Substitutions in an antibody Fv modelled against LptA

The target was the lipopolysaccharide transport periplasmic protein LptA from unclassified Gammaproteobacteria, possibly a single domain of it.

Target sequence: MSTAEDQVFKYLLFGLLFPVKGSGLESDQWQPIRIQADSAEIIEERGLSIYKGDVSIVQGSLQINAETVEIKSEDRKILEVLALSNVGSKKLARFRQTLSNDGEEIFAEAKKISYMVQEGHLTLNGQAKLEQREDIFSGEMLFYDINRGSVNLESGSPKGRINMTISPKEKL

Starting Fv, with each chain numbered sequentially: VH: EVQLVESGGDLVKPGGSLKLSCAASRFDFSSKKMSWVRQTPDKRLEWVATITPEGLETYYPDSVKGRFTISRDNAKNTLYLQMSSLRSEDTAMYYCARLVEKIVAYWGQGTSVTVSS VL: DVVMTQTPLSLPVSLGDQASISCRSSQSLLNSDGINMLHWYLQKPGQSPKVLMYKVSDRASGVSDRFSGSGSGTDFTLKISRVEAEDLGVYFCSQSITNHITFGAGTKLELK

The predicted pose of the binder on its target:
Amino acid sequence: MSTAEDQVFKYLLFGLLFPVKGSGLESDQWQPIRIQADSAEIIEERGLSIYKGDVSIVQGSLQINAETVEIKSEDRKILEVLALSNVGSKKLARFRQTLSNDGEEIFAEAKKISYMVQEGHLTLNGQAKLEQREDIFSGEMLFYDINRGSVNLESGSPKGRINMTISPKEKL
Amino acid sequence: EVQLVESGGDLVKPGGSLKLSCAASRFDFSSKKMSWVRQTPDKRLEWVATITPEGLETYYPDSVKGRFTISRDNAKNTLYLQMSSLRSEDTAMYYCARLVEKIVAYWGQGTSVTVSS
Amino acid sequence: DVVMTQTPLSLPVSLGDQASISCRSSQSLLNSDGINMLHWYLQKPGQSPKVLMYKVSDRASGVSDRFSGSGSGTDFTLKISRVEAEDLGVYFCSQSITNHITFGAGTKLELK
């Protein structure tokens, strides 16, 4: 295998090779959710909450920032957090979360970020970038599995290209 | 050989502002975490800022948080440190640094900042 | 933040001596991968610091095998088997168990 394929294979298997996620991620589920926004609309019959204006969502180490955030719930469980940038804005939606107590973190941005909370799946759409350790992923659409620590790349258009920078271990 | 060349150090009055630059070459700058580390006159070392490769996140110690901003321009291979509300205790030699796995692996020559009345 | 304590702060030596520098941290430096994130830097007179040792016992490129590092958790030691003139300078230990890096106060290795 080439060095690049080895690094990608390692990333795709990362979640499988690390059977226990860092305690930080599990701790986040039990932390209070704090939301700040300029306005909120709650549509109870649809299980939908819409937050607008420099929205900040914090739960432990998990943080989402966007101009608009939509939260879908069912049976008092949050199913999806959808973070949206304004059309034409340079300010992208952002996601971050701590993967372990070592300060290993994931940072992501895109025009749209969908977080499927129960599955631990992150979908990044539009000018997507993701940083994990020294690895950088970009493209029109990125998928990340928080539980497995794996990145899957797809182009969202025929002309979209996938860019990946996998840094080899550097001997000092 | 990794090359880091700092500039912009100066004498400034307390409360003033200063922007430091670091020209990076001979490595893939855009894929590396970068930091500023300072050495005070008593020769102690203090980390002051880190920025991730795409600038998606920055880190600061409490001593400078809110007053210093690290930034990067990957198209120009340049790292910056914007300092504001400067205090006498910010007097130091400021080093640009490249991290490898959170190790301060490569250091520039430094640029001197003096904050004095 | 993690406090790093070095001893001694000054270490006078003759060329050819063995030298030993202690570094203690206020918290364990052992990460979730089983690696102690403890590093040593040497600053020679008139120069910038340079990485000397990393992850306790790994020598940076070009560093003589006269240097060795040991320890785990909170207690670490750097040893020089035979001090040479090019070894003189200030040695700093440092931790990076998280993104908040801290340094010891330094140990000046000097003649006599």

Every structure and every verdict on binding here came from a computer prediction, and none was measured.

1. The light N31H mutant, modelled in complex with the target, was seemingly no different as a binder. The asparagine in CDR-L1 had rested against target D102, in a loop. Histidine kept that contact and added a hydrogen bond to the D102 backbone, but neighbouring light S32 lost a hydrogen bond to the same residue. The gain and loss may have cancelled, and the starting design remained the running best.

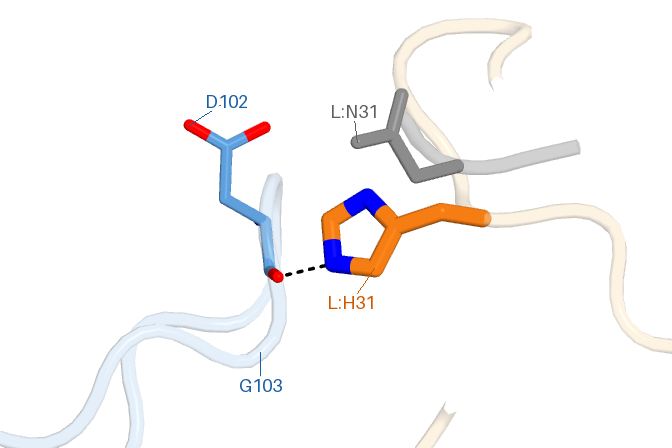
Light N31H beside target D102 and G103, with the old side chain gray, the new one orange and target residues blue. These views use one predicted model apiece and draw its polar contacts as dashes; some don't hold up in repeat predictions, and the text doesn't count them.

2. Carrying heavy E57Q and light S32G, the Fv was predicted to be a stronger binder than the running best. In CDR-H2, glutamine stayed against target F107 but gave up the glutamate's salt bridges to R94 and R96. In CDR-L1, glycine traded the serine's hydrogen bonds with target D102 for a backbone-to-backbone bond with N101. Elsewhere heavy K33 gained a salt bridge to target E104 and contact with E134, while CDR-H2 shed some contacts. Losing salt bridges was no obvious route to improvement, and neither substitution could be credited alone. Both were carried forward.

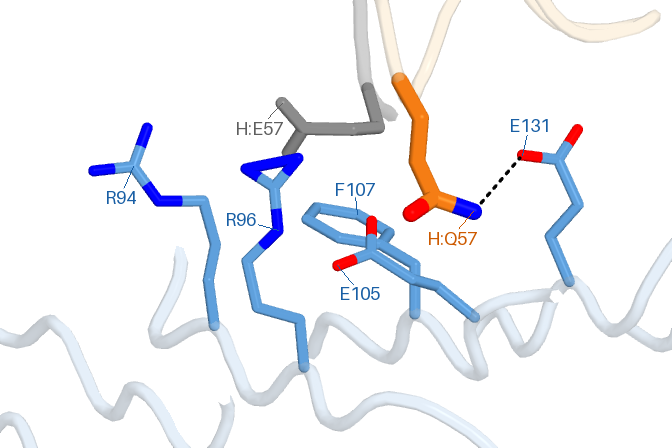
Heavy E57Q with target R94, R96, E105, F107 and E131.

3. With heavy E101M, the interaction with the target was predicted to suffer. This CDR-H3 glutamate had only grazed target K169 and E170, whereas methionine lay against R133. CDR-H2 recovered some contacts, but heavy K33 lost its hold on target E134. A negative charge near K169 may have been worth more than its slight contact suggested. The glutamate stayed.

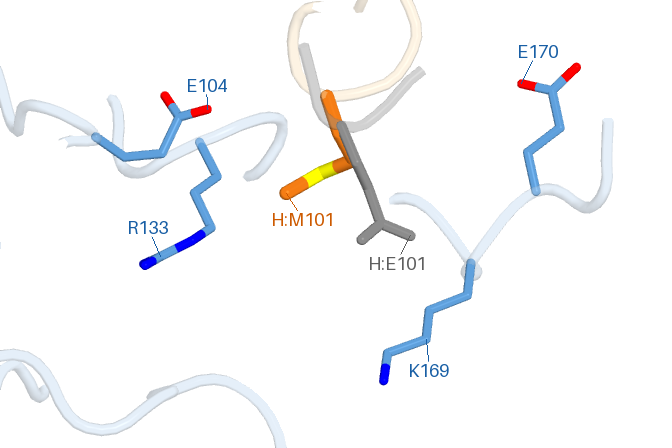
Heavy E101M with target E104, R133, K169 and E170.

4. For heavy L56R, predicted affinity went down. The CDR-H2 leucine had lain across target F107, K129 and E131, all on strands. Arginine kept the F107 contact and made a salt bridge to E109, but brought its positive charge close to K129. Heavy T52 and E54 also lost their hydrogen bonds to target E131. The new ion pair apparently could not pay for the repulsion and the disturbed loop, so leucine was retained.

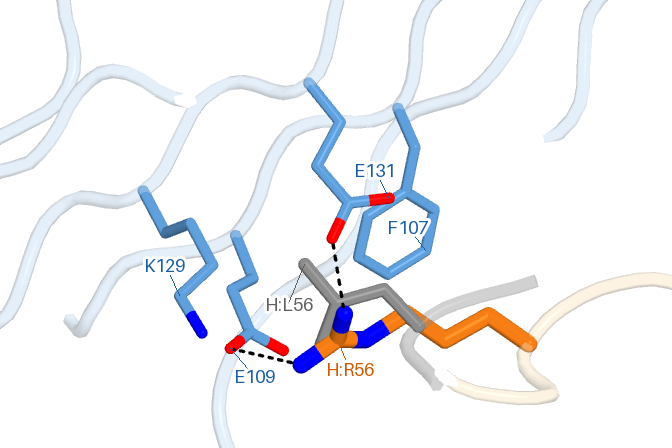
Heavy L56R with target F107, E109, K129 and E131.

5. The mutant combining heavy T52N, heavy V100R and light D33L appeared in the model to be a far weaker binder. No reliable pose emerged, so only the former contacts could be read. Heavy T52 had hydrogen-bonded to target E131, heavy V100 had sat against E170 and L172, and light D33 had hydrogen-bonded to N101. Separate parts of the interface changed at once, leaving the cause unresolved, and nothing was kept.

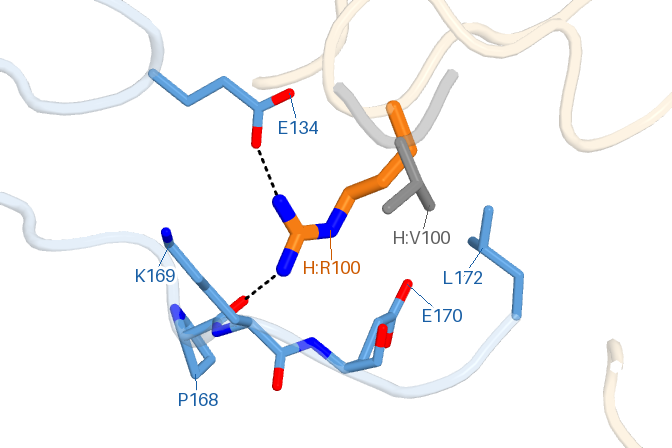
Heavy V100R with target E134, P168, K169, E170 and L172.

6. With heavy L56D and light N99D, the Fv was expected to bind far more weakly than the running best. Again the complex could not be modelled with confidence. Aspartate at heavy 56 would have replaced the nonpolar cover over target F107 with a short, charged group near E109 and E131. Light N99, in CDR-L3, had only brushed target G103 and E104, but an acid there would also have been near a carboxylate. Repulsion was plausible at either site, and both substitutions were dropped.

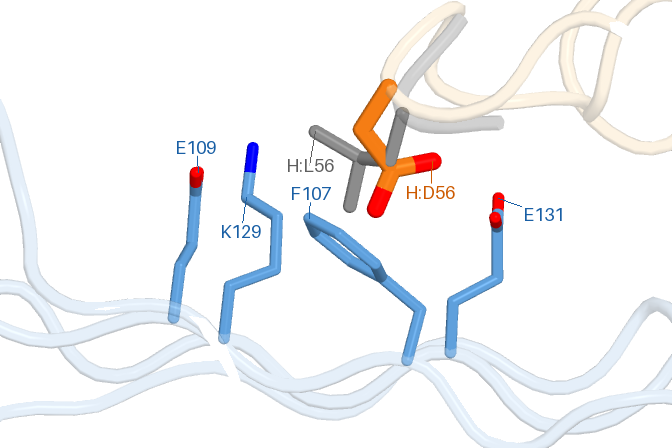
Heavy L56D, laid onto the earlier design's pose, with target F107, E109, K129 and E131.

7. The modelled interaction between the target and the heavy V100L, heavy Y106L mutant suffered. Both positions lay in CDR-H3, facing the target's C-terminal tail. Leucine at 100 touched target E170 and L172 just as valine had, while leucine at 106 lost the tyrosine's hydrogen bond to E170 and found no lasting partner. Heavy K32 gained a salt bridge to E170, but heavy K33 and P53 came away from target E134. The missing tyrosine was the likelier cause, though it was not isolated. Neither substitution was kept.

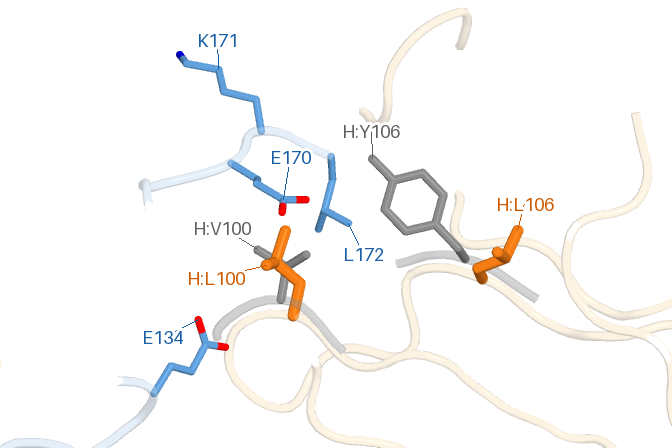
Heavy V100L and Y106L with target E134, E170, K171 and L172.

8. For heavy E54Y, predicted affinity went up. The CDR-H2 glutamate had formed a salt bridge with target K129 and touched I136. Tyrosine kept the backbone hydrogen bond to E131, spread over K129, E131, I136 and F137, and hydrogen-bonded to S138. Nearby, heavy L56 gained contact with target A108 and regained a backbone bond to R94, and heavy S31 reached T165. A broad ring with a polar tip seemed to suit this mixed surface better than a charge did, since aromatic rings can lie along the aliphatic stems of lysine and glutamate. This mutant became the running best.

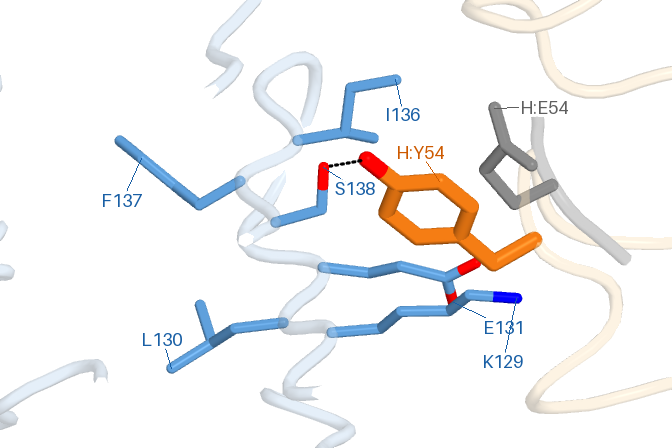
Heavy E54Y with target K129, L130, E131, I136, F137 and S138.

9. Modelled with the target, the heavy L56E, heavy I103L mutant was seemingly a much weaker binder. It gave no trustworthy pose. Heavy L56 had by now covered target F107, A108, E109, K129 and E131, so glutamate would have put another acid among acids. Heavy I103, in CDR-H3, had rested on target L172. Its replacement was the milder change, which pointed to position 56 without proving it. The running best stood.

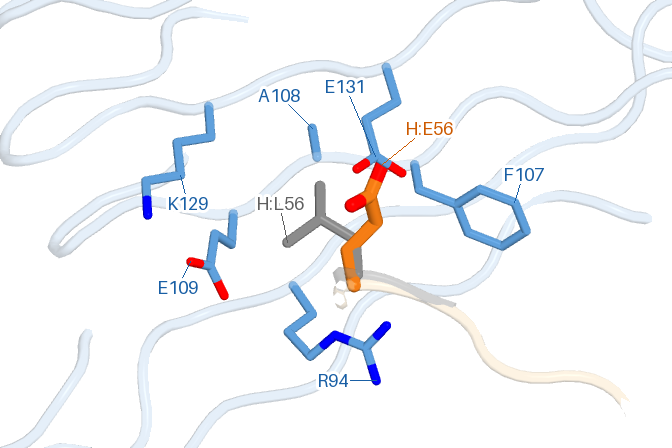
Heavy L56E, laid onto the earlier design's pose, with target R94, F107, A108, E109, K129 and E131.

10. Carrying heavy S31R and heavy Y106F, the Fv was computed to be a weaker binder than the running best. Arginine in CDR-H1 preserved the serine's contacts with target I136 and T165 and added a hydrogen bond to T165. Phenylalanine, lacking the hydroxyl, lost the bond to target E170 and hardly reached it, and light S61 lost a hydrogen bond to the L172 backbone. This suggested that the hydroxyl helped secure the tail, although a cost from arginine could not be excluded. Both were discarded.

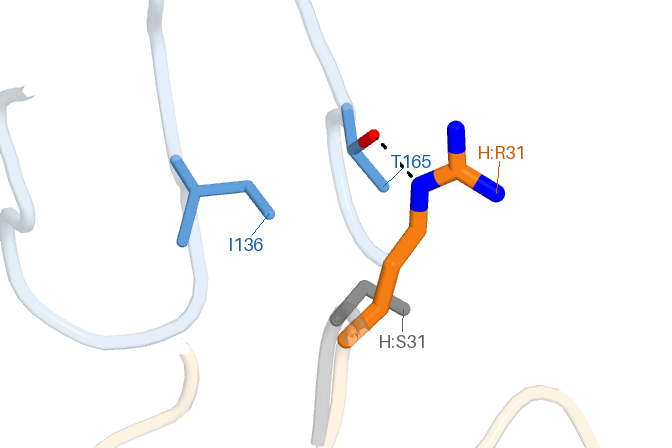
Heavy S31R with target I136 and T165.

11. With heavy Y54K and heavy Y106F, the interaction was predicted to suffer badly. Lysine at 54 retained only the contact with target I136, losing the rest of the tyrosine's footprint and its hydrogen bonds to E131 and S138. Phenylalanine again scarcely met E170. Heavy S31, P53 and L56 each lost some packing, and gains elsewhere did not compensate. Because Y106F had also appeared in the milder decline of mutant 10, the deeper fall probably reflected losing the ring at 54. Both tyrosines stayed.

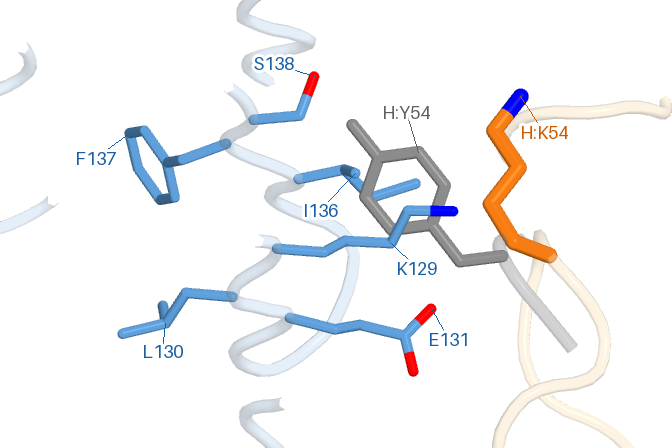
Heavy Y54K with target K129, L130, E131, I136, F137 and S138.

12. For heavy D28N, heavy S30Q and light D33S together, predicted affinity was about level. The CDR-H1 positions only skimmed the target before and after, heavy 28 at T165 and heavy 30 at I136. Serine at light 33 gave up a hydrogen bond to target N101 but also removed a negative charge from beside D102, perhaps an even trade. These positions seemed tolerant of modest polar changes, and the running best was unchanged.

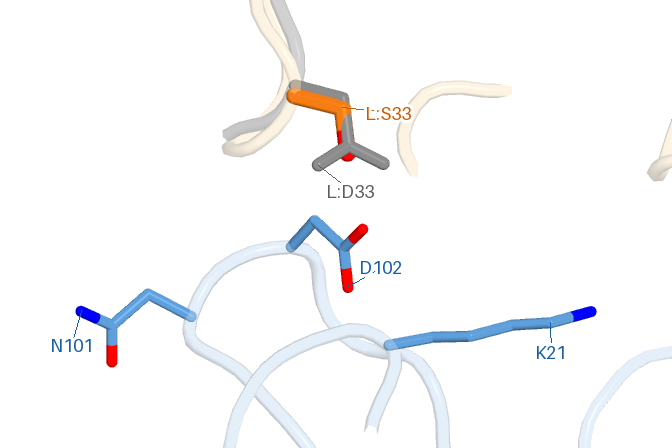
Light D33S with target K21, N101 and D102.

13. The heavy T52V mutant looked, in the modelled complex, like a far weaker binder. Valine is nearly the shape of threonine but has a methyl in place of the hydroxyl, so it touched target E131 without hydrogen-bonding to it. Heavy L56 also slipped off target A108 and K129, and a new bond from heavy Q57 to R96 was no remedy. So large a penalty from one conservative substitution implied that the hydroxyl both satisfied the carboxylate and helped seat CDR-H2. Threonine was retained.

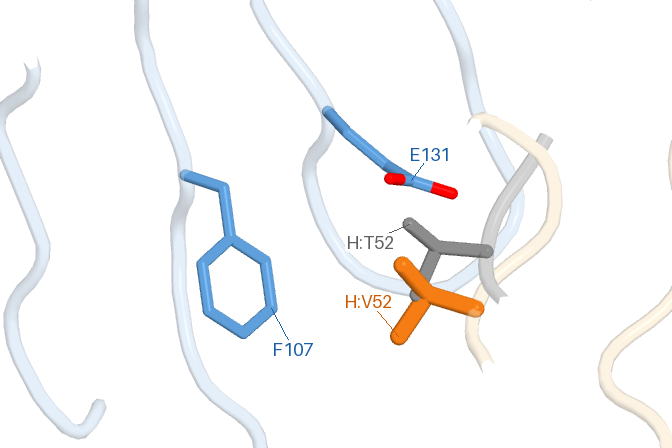
Heavy T52V with target F107 and E131.

14. Carrying heavy Q57E, light G32I and light M37R, the Fv was predicted to bind more strongly than the running best. The restored glutamate recovered its salt bridges to target R94 and R96 while staying against F107. Light G32 had barely met target N101, whereas isoleucine rested on D102. Light M37 had lacked a stable contact, and arginine just reached target E104. Heavy T52, P53 and Y106 also gained packing. The salt bridges were a tempting explanation, but mutant 2 had improved while losing them, so credit remained shared. All three substitutions were carried forward.

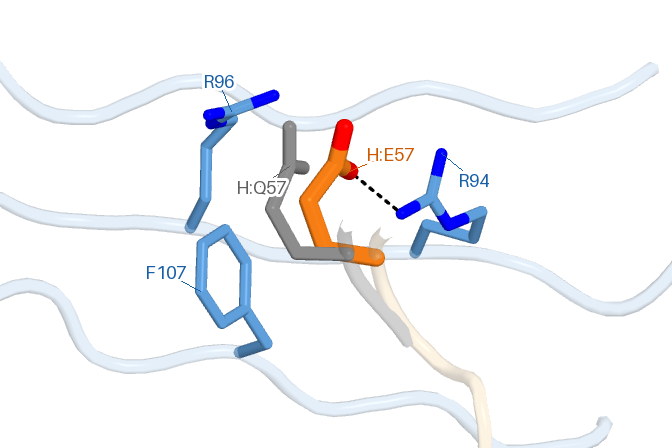
Heavy Q57E with target R94, R96 and F107.

15. The computed interaction between the target and the heavy Y54I, heavy L56G mutant suffered greatly. Isoleucine still touched target E131 and I136 but no longer reached K129, F137 or S138. Glycine lost all of the leucine's packing, and heavy S31 and K32 lost their contacts too. The backbone hydrogen bonds from 54 to E131 and from 56 to R94 both survived, suggesting that they were insufficient without the side chains filling the surface. Neither substitution was kept.

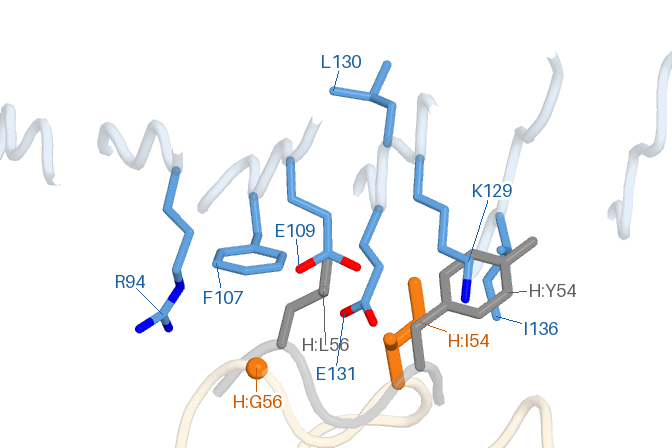
Heavy Y54I and L56G with target R94, F107, E109, K129, L130, E131 and I136.

16. For heavy L56R, now in the background containing heavy Y54, predicted affinity fell sharply. The drop was larger than in mutant 4, and no credible pose was found. Leucine had covered more of the target in this background, from F107 through E109 to K129 and E131, so there may have been more to lose and less room for a long, charged side chain. Leucine stayed.

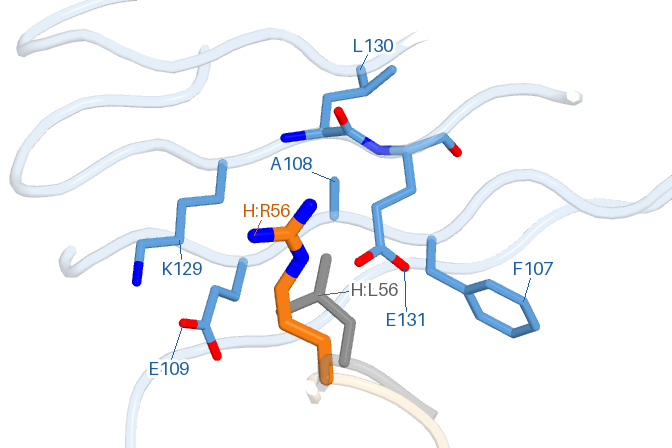
Heavy L56R, laid onto the earlier design's pose, with target F107, A108, E109, K129, L130 and E131.

The overall best was mutant 14, which differed from the start by heavy E54Y, light S32I and light M37R. It had a confidently modelled interface and was predicted to bind far better than the starting Fv.

Final sequence: VH: EVQLVESGGDLVKPGGSLKLSCAASRFDFSSKKMSWVRQTPDKRLEWVATITPYGLETYYPDSVKGRFTISRDNAKNTLYLQMSSLRSEDTAMYYCARLVEKIVAYWGQGTSVTVSS VL: DVVMTQTPLSLPVSLGDQASISCRSSQSLLNIDGINRLHWYLQKPGQSPKVLMYKVSDRASGVSDRFSGSGSGTDFTLKISRVEAEDLGVYFCSQSITNHITFGAGTKLELK

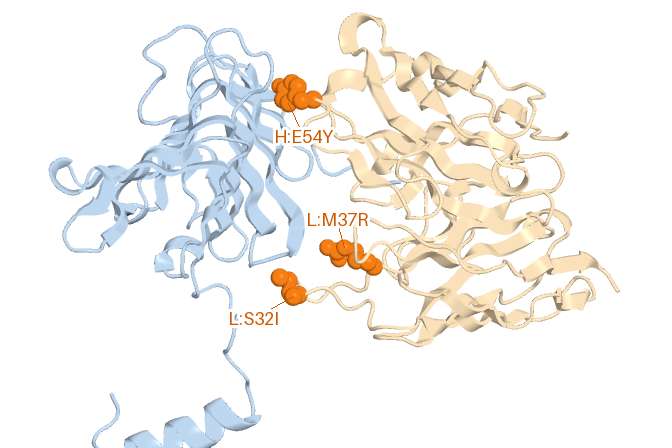
The whole final complex, with the target pale blue, the binder pale orange and side chains that differ from the start as orange spheres.

Above all, the predictions favored a closely fitted CDR-H2 on the target's strands. That meant threonine at heavy 52 to hydrogen-bond with E131, tyrosine at heavy 54 to span K129, I136 and F137 and reach S138, and leucine at heavy 56 over F107. Glutamate at heavy 57 paired with target R94 and R96, although glutamine was also workable.

At the target's tail, the models favored heavy R98 and Y106 as polar partners for E170, with small or branched nonpolar side chains at heavy 100, 103 and 105 against L172. They also preferred glutamate to methionine at heavy 101, near target K169. Light 31 to 33, by the target's N101 and D102 loop, accepted more variety, as did heavy 28 and 30.

Every mutant that put a charge or glycine at heavy 56, replaced the tyrosine at heavy 54 or 106, or changed heavy T52 was predicted to bind worse, though several carried other substitutions. Despite the target's many charges, the predictions favored nonpolar coverage and well-placed hydroxyls at the centre of the site over additional salt bridges.